# Editing a minibinder against a Rad51-like protein

The starting design was an 88-residue minibinder that laid three β-strands against its target, a DNA recombination and repair protein Rad51-like C-terminal domain-containing protein.

Target sequence: MLDLESGPVHVSVEEGIGGTSLCLSLAVDVLKSNFRVVWLGRNTLHPQRTQEIFSGLNGSQLDRFFFMEFTTNLLARVNALNPLIKRLDETDLIVIDDWCPSSGRATADDLKAVRNLISTTNNTRLILTSKAYESPSADEYKWKSRGSQISGLRQVWLLREEGIRNYRKLIDGEQQTRLRLSESGFSIV

Starting binder: MSKKKSVTIHVFIEKDGVDVEVVPDEGSEATEEDAEEMKEYLLKKLKKRYRKIEDNYFKVKEVPAESKEEFEEITKNVLELFPLRRRR

Modelled complex:
Amino acid sequence: MLDLESGPVHVSVEEGIGGTSLCLSLAVDVLKSNFRVVWLGRNTLHPQRTQEIFSGLNGSQLDRFFFMEFTTNLLARVNALNPLIKRLDETDLIVIDDWCPSSGRATADDLKAVRNLISTTNNTRLILTSKAYESPSADEYKWKSRGSQISGLRQVWLLREEGIRNYRKLIDGEQQTRLRLSESGFSIV
Amino acid sequence: MSKKKSVTIHVFIEKDGVDVEVVPDEGSEATEEDAEEMKEYLLKKLKKRYRKIEDNYFKVKEVPAESKEEFEEITKNVLELFPLRRRR
């Protein structure tokens, strides 16, 4: 679905189309392999939606999913989770869902938190999301990414597919993948 | 000025045994000595509870505490989150 093996990934998500559901679907693949997922979320996960996407996991696999809400203080949460982060390896996944506020720029603390996390991991797979925003006069894309504030992130886009309600475009450089959003999360069309 | 002490407690229950790490929360009055004391107490108690571990799992709990007595009470309550593996 999305290459997480080639370094940290930032996904710019058009508002309202399921950035969280994409990350939950990716987490399922990691958990099904009996690896660990650490999830830092701006907001709590929707219980029913999460249960639907996680429905194929057993109890042991679910015990490897770790969620912490950061709300407004990402740096404090990353620092508090440092012992856990240091125990993860390249088979594991860290998700930061909605790392950058939808209004304004990332604060110095937000930037420090992400940079510290990237420098601390043992090559752990990392995905960050934030909302894409419109920019006038964009050449190839009318959308702009908040991920450009951090060097070393591969920029990926999750956008609406025109005319098809539950379809999305996942754009990773020259590679475009059509995804379908259903009750069980995202799948390749 | 707040007199609050707050820590984040990590408990790792793995095939090789139990480990505990305690981190003073940012902006808290909790010291590294407070955290080490709690870590040593929890580690001692949890090692006795987990003699044989068949699966690896871990839990993290954010645990605010405002006094030494509260640290000790919270430590006991944390043990309740990690029960012995049930038989049958």

On the binder's first strand, T8, H10 and F12 covered a helical patch made of target A80, L81, P83 and L84, while E14 formed a salt bridge with target R87. On the second strand, D19 also paired with R87, and E21 and V23 rested against target P83. The third strand brought F58 against target R36, F66 and L84, V60 against target F66, and E62 into a salt bridge with target R77. Binder Y57 touched target D63, and binder N56 made a backbone hydrogen bond to target R64.

All structures and outcomes here were computed, so each verdict reflects a predicted interface rather than an experiment.

## D16K

The D16K variant outperformed the starting design in silico. Binder D16 sat in a loop with no consistent contact with the target, whereas the new lysine lay near target R87. Two positive charges close together would normally be unfavorable, so the contacts do not explain the gain. The edit was carried forward, and this variant became the current lead.

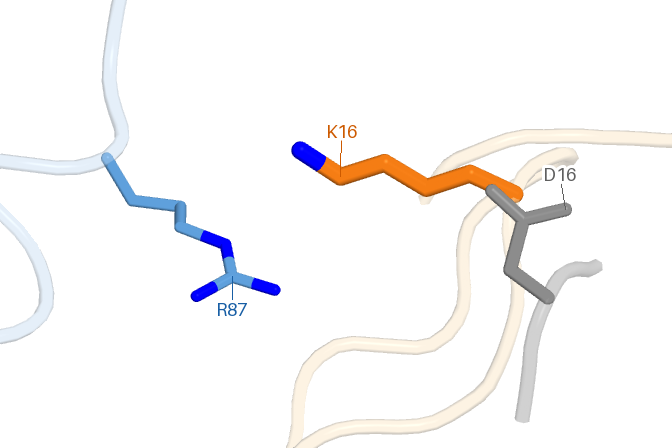
D16K near target R87, with the old side chain in gray, the new one in orange and the target residue in blue. In every panel, a dashed line is a polar contact in that particular model; a bond that most other predictions lack is treated as absent in the text.

## E14D

With E14D, the binder underperformed the current lead in silico by a wide margin. E14 had reached from the first strand to form a salt bridge with target R87, and the variant could not be placed reliably on the target. Aspartate keeps the charge but is one methylene shorter, which suggests that reach mattered here.

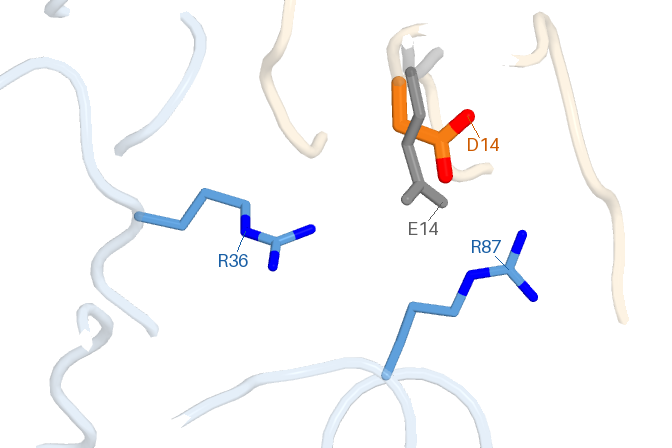
E14D laid onto the earlier design's pose, with target R36 and R87.

## D19Q

D19Q underperformed the current lead in silico. The second-strand aspartate had both lain against target R87 and paired with its charge. Glutamine can still form hydrogen bonds, but it is neutral and longer. Loss of the salt bridge is a plausible cause, although the variant's modelled position was too uncertain to show what the glutamine did.

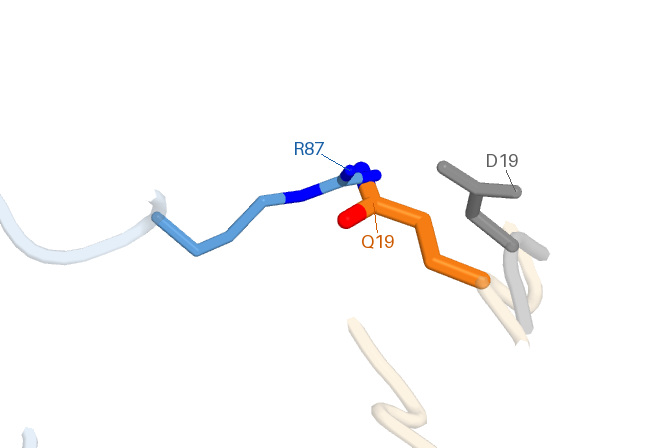
D19Q superimposed on the earlier design's pose, beside target R87.

## D19W

Tryptophan at the same position, D19W, greatly underperformed the current lead in silico, and no dependable binding arrangement emerged. An indole ring can stack against arginine, but it cannot replace the charge pairing with target R87. Both edits at binder position 19 removed the acid, and the added bulk may explain the larger setback here.

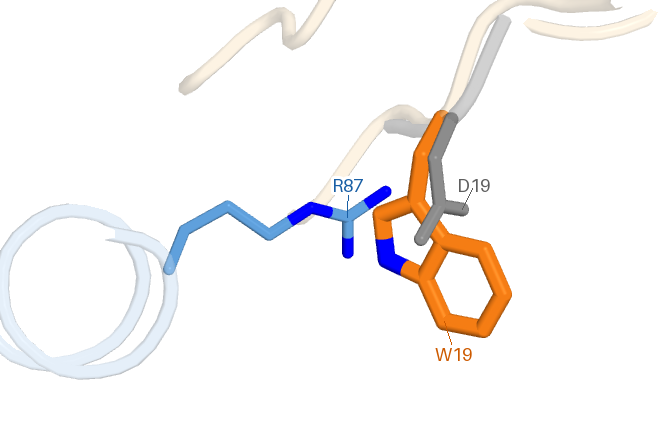
D19W and target R87, with the variant overlaid on the earlier design's pose.

## F12A

The F12A variant underperformed the current lead heavily in silico. From the first strand, the phenylalanine ring had touched target P83, L84 and R87. Alanine leaves only a methyl group, which probably could not cover that stretch of helix. The prediction no longer settled on a clear placement for the binder.

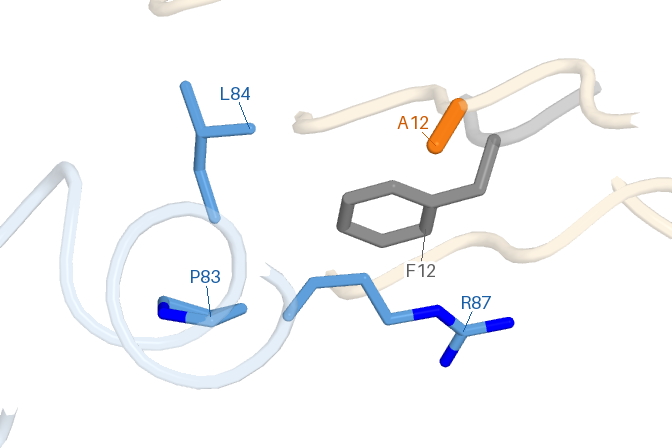
F12A set onto the earlier design's pose, facing target P83, L84 and R87.

## E21Y

In silico, E21Y underperformed the current lead by a large amount. Binder E21 had leaned on target P83 from the second strand without forming a salt bridge. Aromatic rings often sit well against proline, yet this variant's docking was uncertain. The rigid ring may have fitted poorly, or the lost negative charge may have mattered.

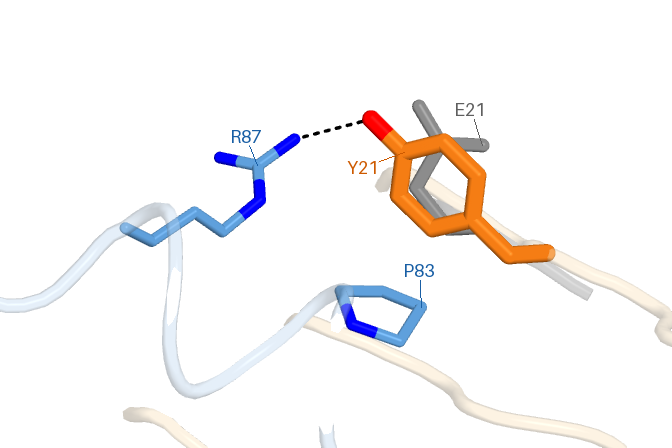
Close-up of E21Y with target P83 and R87.

## E21N

E21N also underperformed the current lead in silico, though less severely than the tyrosine. Asparagine is shorter than glutamate and might reach target P83 less easily, but there was no trustworthy arrangement in which to check. Because a small polar residue also lost ground, excess bulk could not be the whole explanation at this position.

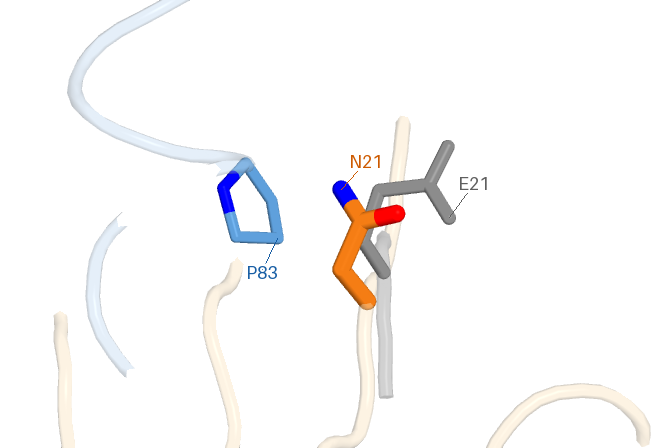
Close-up of E21N beside target P83.

## F58N

The binder carrying F58N strongly underperformed the current lead in silico. F58, on the third strand, had spanned target R36 and F66 in the strands and L84 in the helix. A small amide offers little of the nonpolar surface that suits such a site. That loss probably explains why the variant lacked a well-defined position on the target.

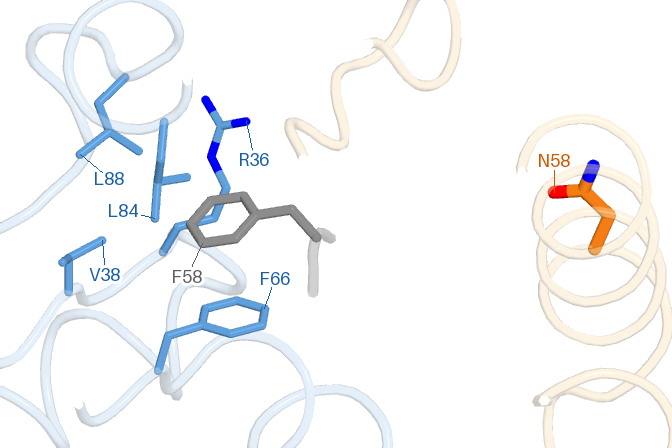
F58N laid onto the earlier design's pose, among target R36, V38, F66, L84 and L88.

## V23A

V23A underperformed the current lead sharply in silico. The second-strand valine had met the ring of target P83, and the alanine variant gave no reliable complex. Removing two methyl groups may have opened a gap at the proline. Valine also favors β-strands more than alanine does, so the binder's own sheet could have suffered.

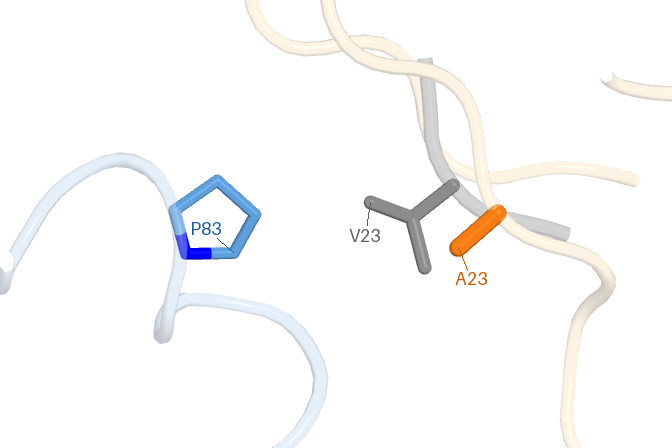
V23A shown next to target P83.

## F12Y

Adding a hydroxyl through F12Y gave a variant that underperformed the current lead in silico by a wide margin. The ring that had contacted target P83, L84 and R87 was retained, but the binder's placement became uncertain. The site may have lacked room or a hydrogen-bond partner for the hydroxyl. Together with F12A, this suggested a need for a closely fitted side chain.

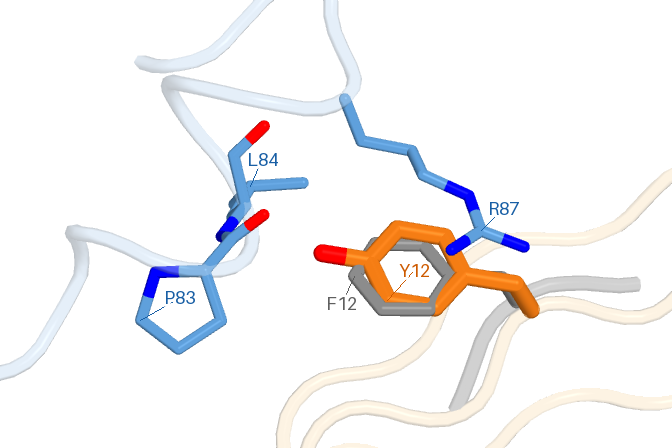
F12Y overlaid on the earlier design's pose, with target P83, L84 and R87.

## E62D

The E62D variant greatly underperformed the current lead in silico. Binder E62 had linked the third strand to target R77 through a salt bridge, while the aspartate's contacts could not be established. As with E14D, the charge was unchanged, so a likely reading is that the shorter side chain held it too far from the arginine.

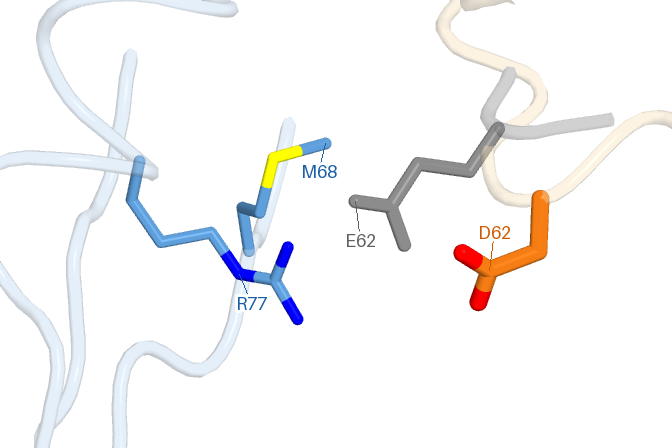
E62D superimposed on the earlier design's pose, near target M68 and R77.

## H10E

In silico, H10E underperformed the current lead severely. The first-strand histidine had hydrogen-bonded to the backbone of target A80 while nestling against L81, P83 and L84. Glutamate has no ring, normally cannot donate a hydrogen bond, and would bring charge into a largely nonpolar patch. Any of these could have contributed, and the modelled complex was too uncertain to separate them.

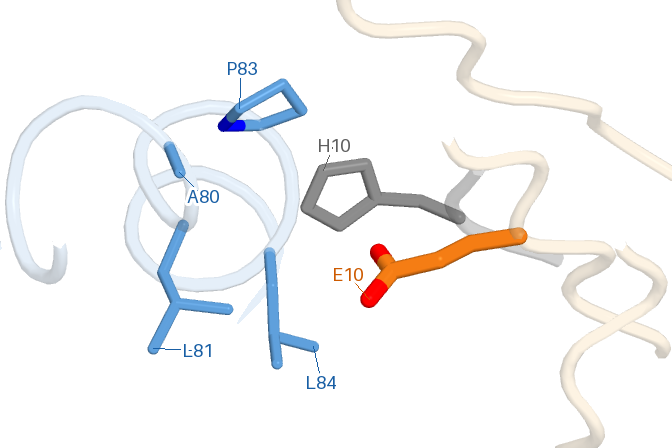
H10E placed on the earlier design's pose, with target A80, L81, P83 and L84.

## F12M

With F12M, the design underperformed the current lead in silico by a large margin and had no convincing placement. Methionine is hydrophobic and fairly large, but its flexible chain lacks the flat face that phenylalanine had presented to target P83, L84 and R87. Hydrophobicity alone was apparently not enough.

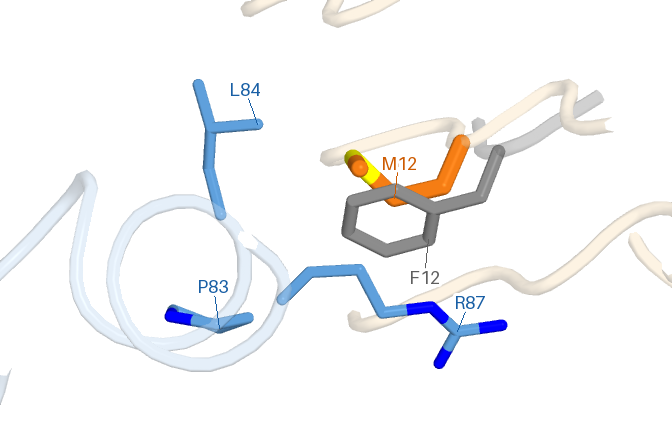
F12M and target P83, L84 and R87, shown on the earlier design's pose.

## E21L

The E21L variant heavily underperformed the current lead in silico. Leucine could in principle offer target P83 more nonpolar surface than glutamate had, but no clear binding geometry was predicted. Tyrosine, asparagine and leucine all removed the negative charge, so that charge may have helped near this arginine-bearing helix. The proline contact alone does not explain the preference.

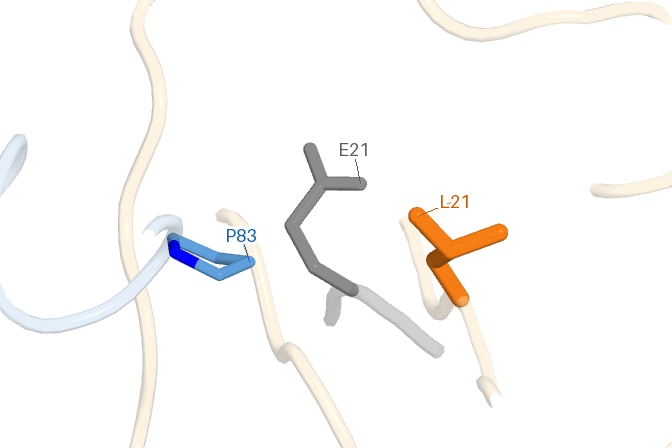
Close-up of E21L alongside target P83.

## F12N

F12N underperformed the current lead in silico, and the gap was large. It put a short polar group where the ring had covered target P83, L84 and R87, leaving the binder's position unresolved. With alanine, tyrosine and methionine also faring poorly, binder position 12 appeared to depend on size, flatness and nonpolar character together.

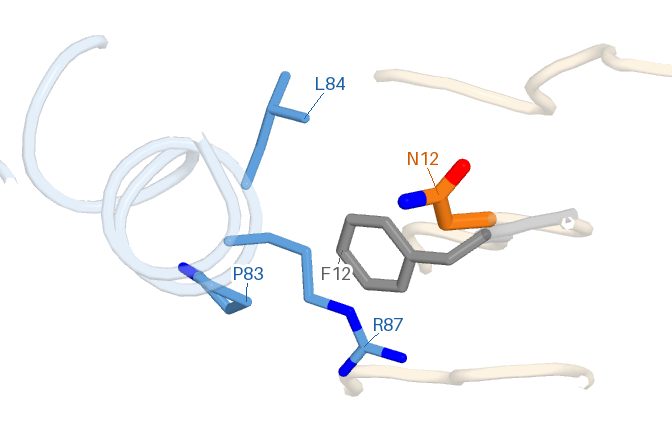
F12N laid over the earlier design's pose, beside target P83, L84 and R87.

## F58W

The F58W variant outperformed the current lead in silico by a wide margin. Tryptophan kept the phenylalanine's contacts with target R36, F66 and L84 and also reached R87. The larger ring system probably filled the space between the target's strands and helix more completely, and an indole suits both hydrophobic neighbors and arginines. That reading also fits the loss seen with F58N.

Contacts appeared elsewhere too. Binder H10 gained a hydrogen bond to the backbone of target L84, binder V23 met target A80, and binder E26, in a loop, hydrogen-bonded to target N79. Some of the benefit may therefore have come from a better seating of the whole binder. F58W was kept alongside D16K.

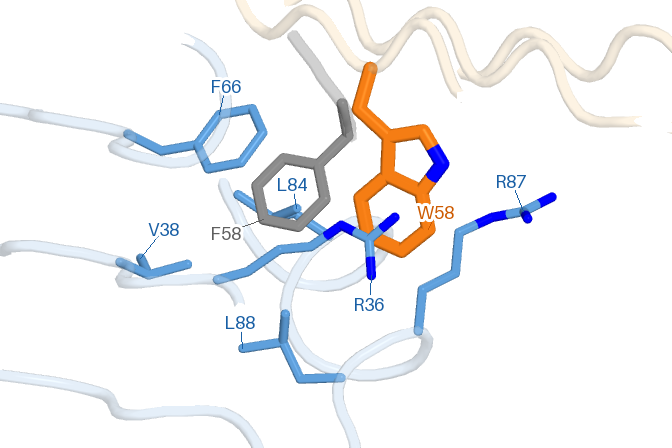
Close-up of F58W among target R36, V38, F66, L84, R87 and L88.

## The D16K/F58W design

The best design overall was D16K/F58W, which far outperformed the starting design in silico and had a confidently predicted interface.

Final binder: MSKKKSVTIHVFIEKKGVDVEVVPDEGSEATEEDAEEMKEYLLKKLKKRYRKIEDNYWKVKEVPAESKEEFEEITKNVLELFPLRRRR

It retained the salt bridges to target R87 and R77. Its modelled interface also included a salt bridge from binder K59 to target D63, with binder E26 touching target A76 and binder V60 reaching target L84 as well as F66.

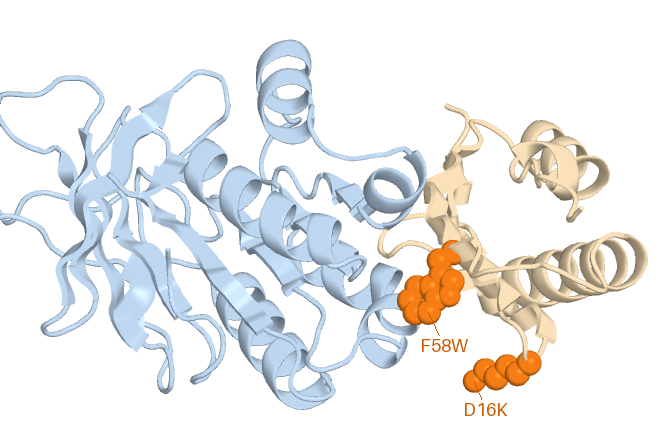
The whole final complex, with the target in pale blue, the binder in pale orange and the D16K/F58W side chains as orange spheres.

## What this target wants from a binder

The predictions favored a sheet that closely covered the target helix around A80, P83 and L84. That meant histidine at binder position 10 for ring contacts and backbone hydrogen bonds, phenylalanine at 12, and valine at 23. At binder position 58 they favored a large aromatic, with tryptophan spanning target R36, F66, L84 and R87.

Around that core, they favored acids facing the target's arginines: binder E14 and D19 for R87, and binder E62 for R77. Glutamate at binder position 21 and lysine at 16 were also preferred, for reasons the contacts left unclear.

The changes to avoid, by these predictions, were shortening the binder's salt-bridging glutamates, replacing the acids at 19 or 21 with neutral residues, shrinking the hydrophobic side chains, and putting an acid at 10. Even conservative substitutes for binder F12 were strongly disfavored.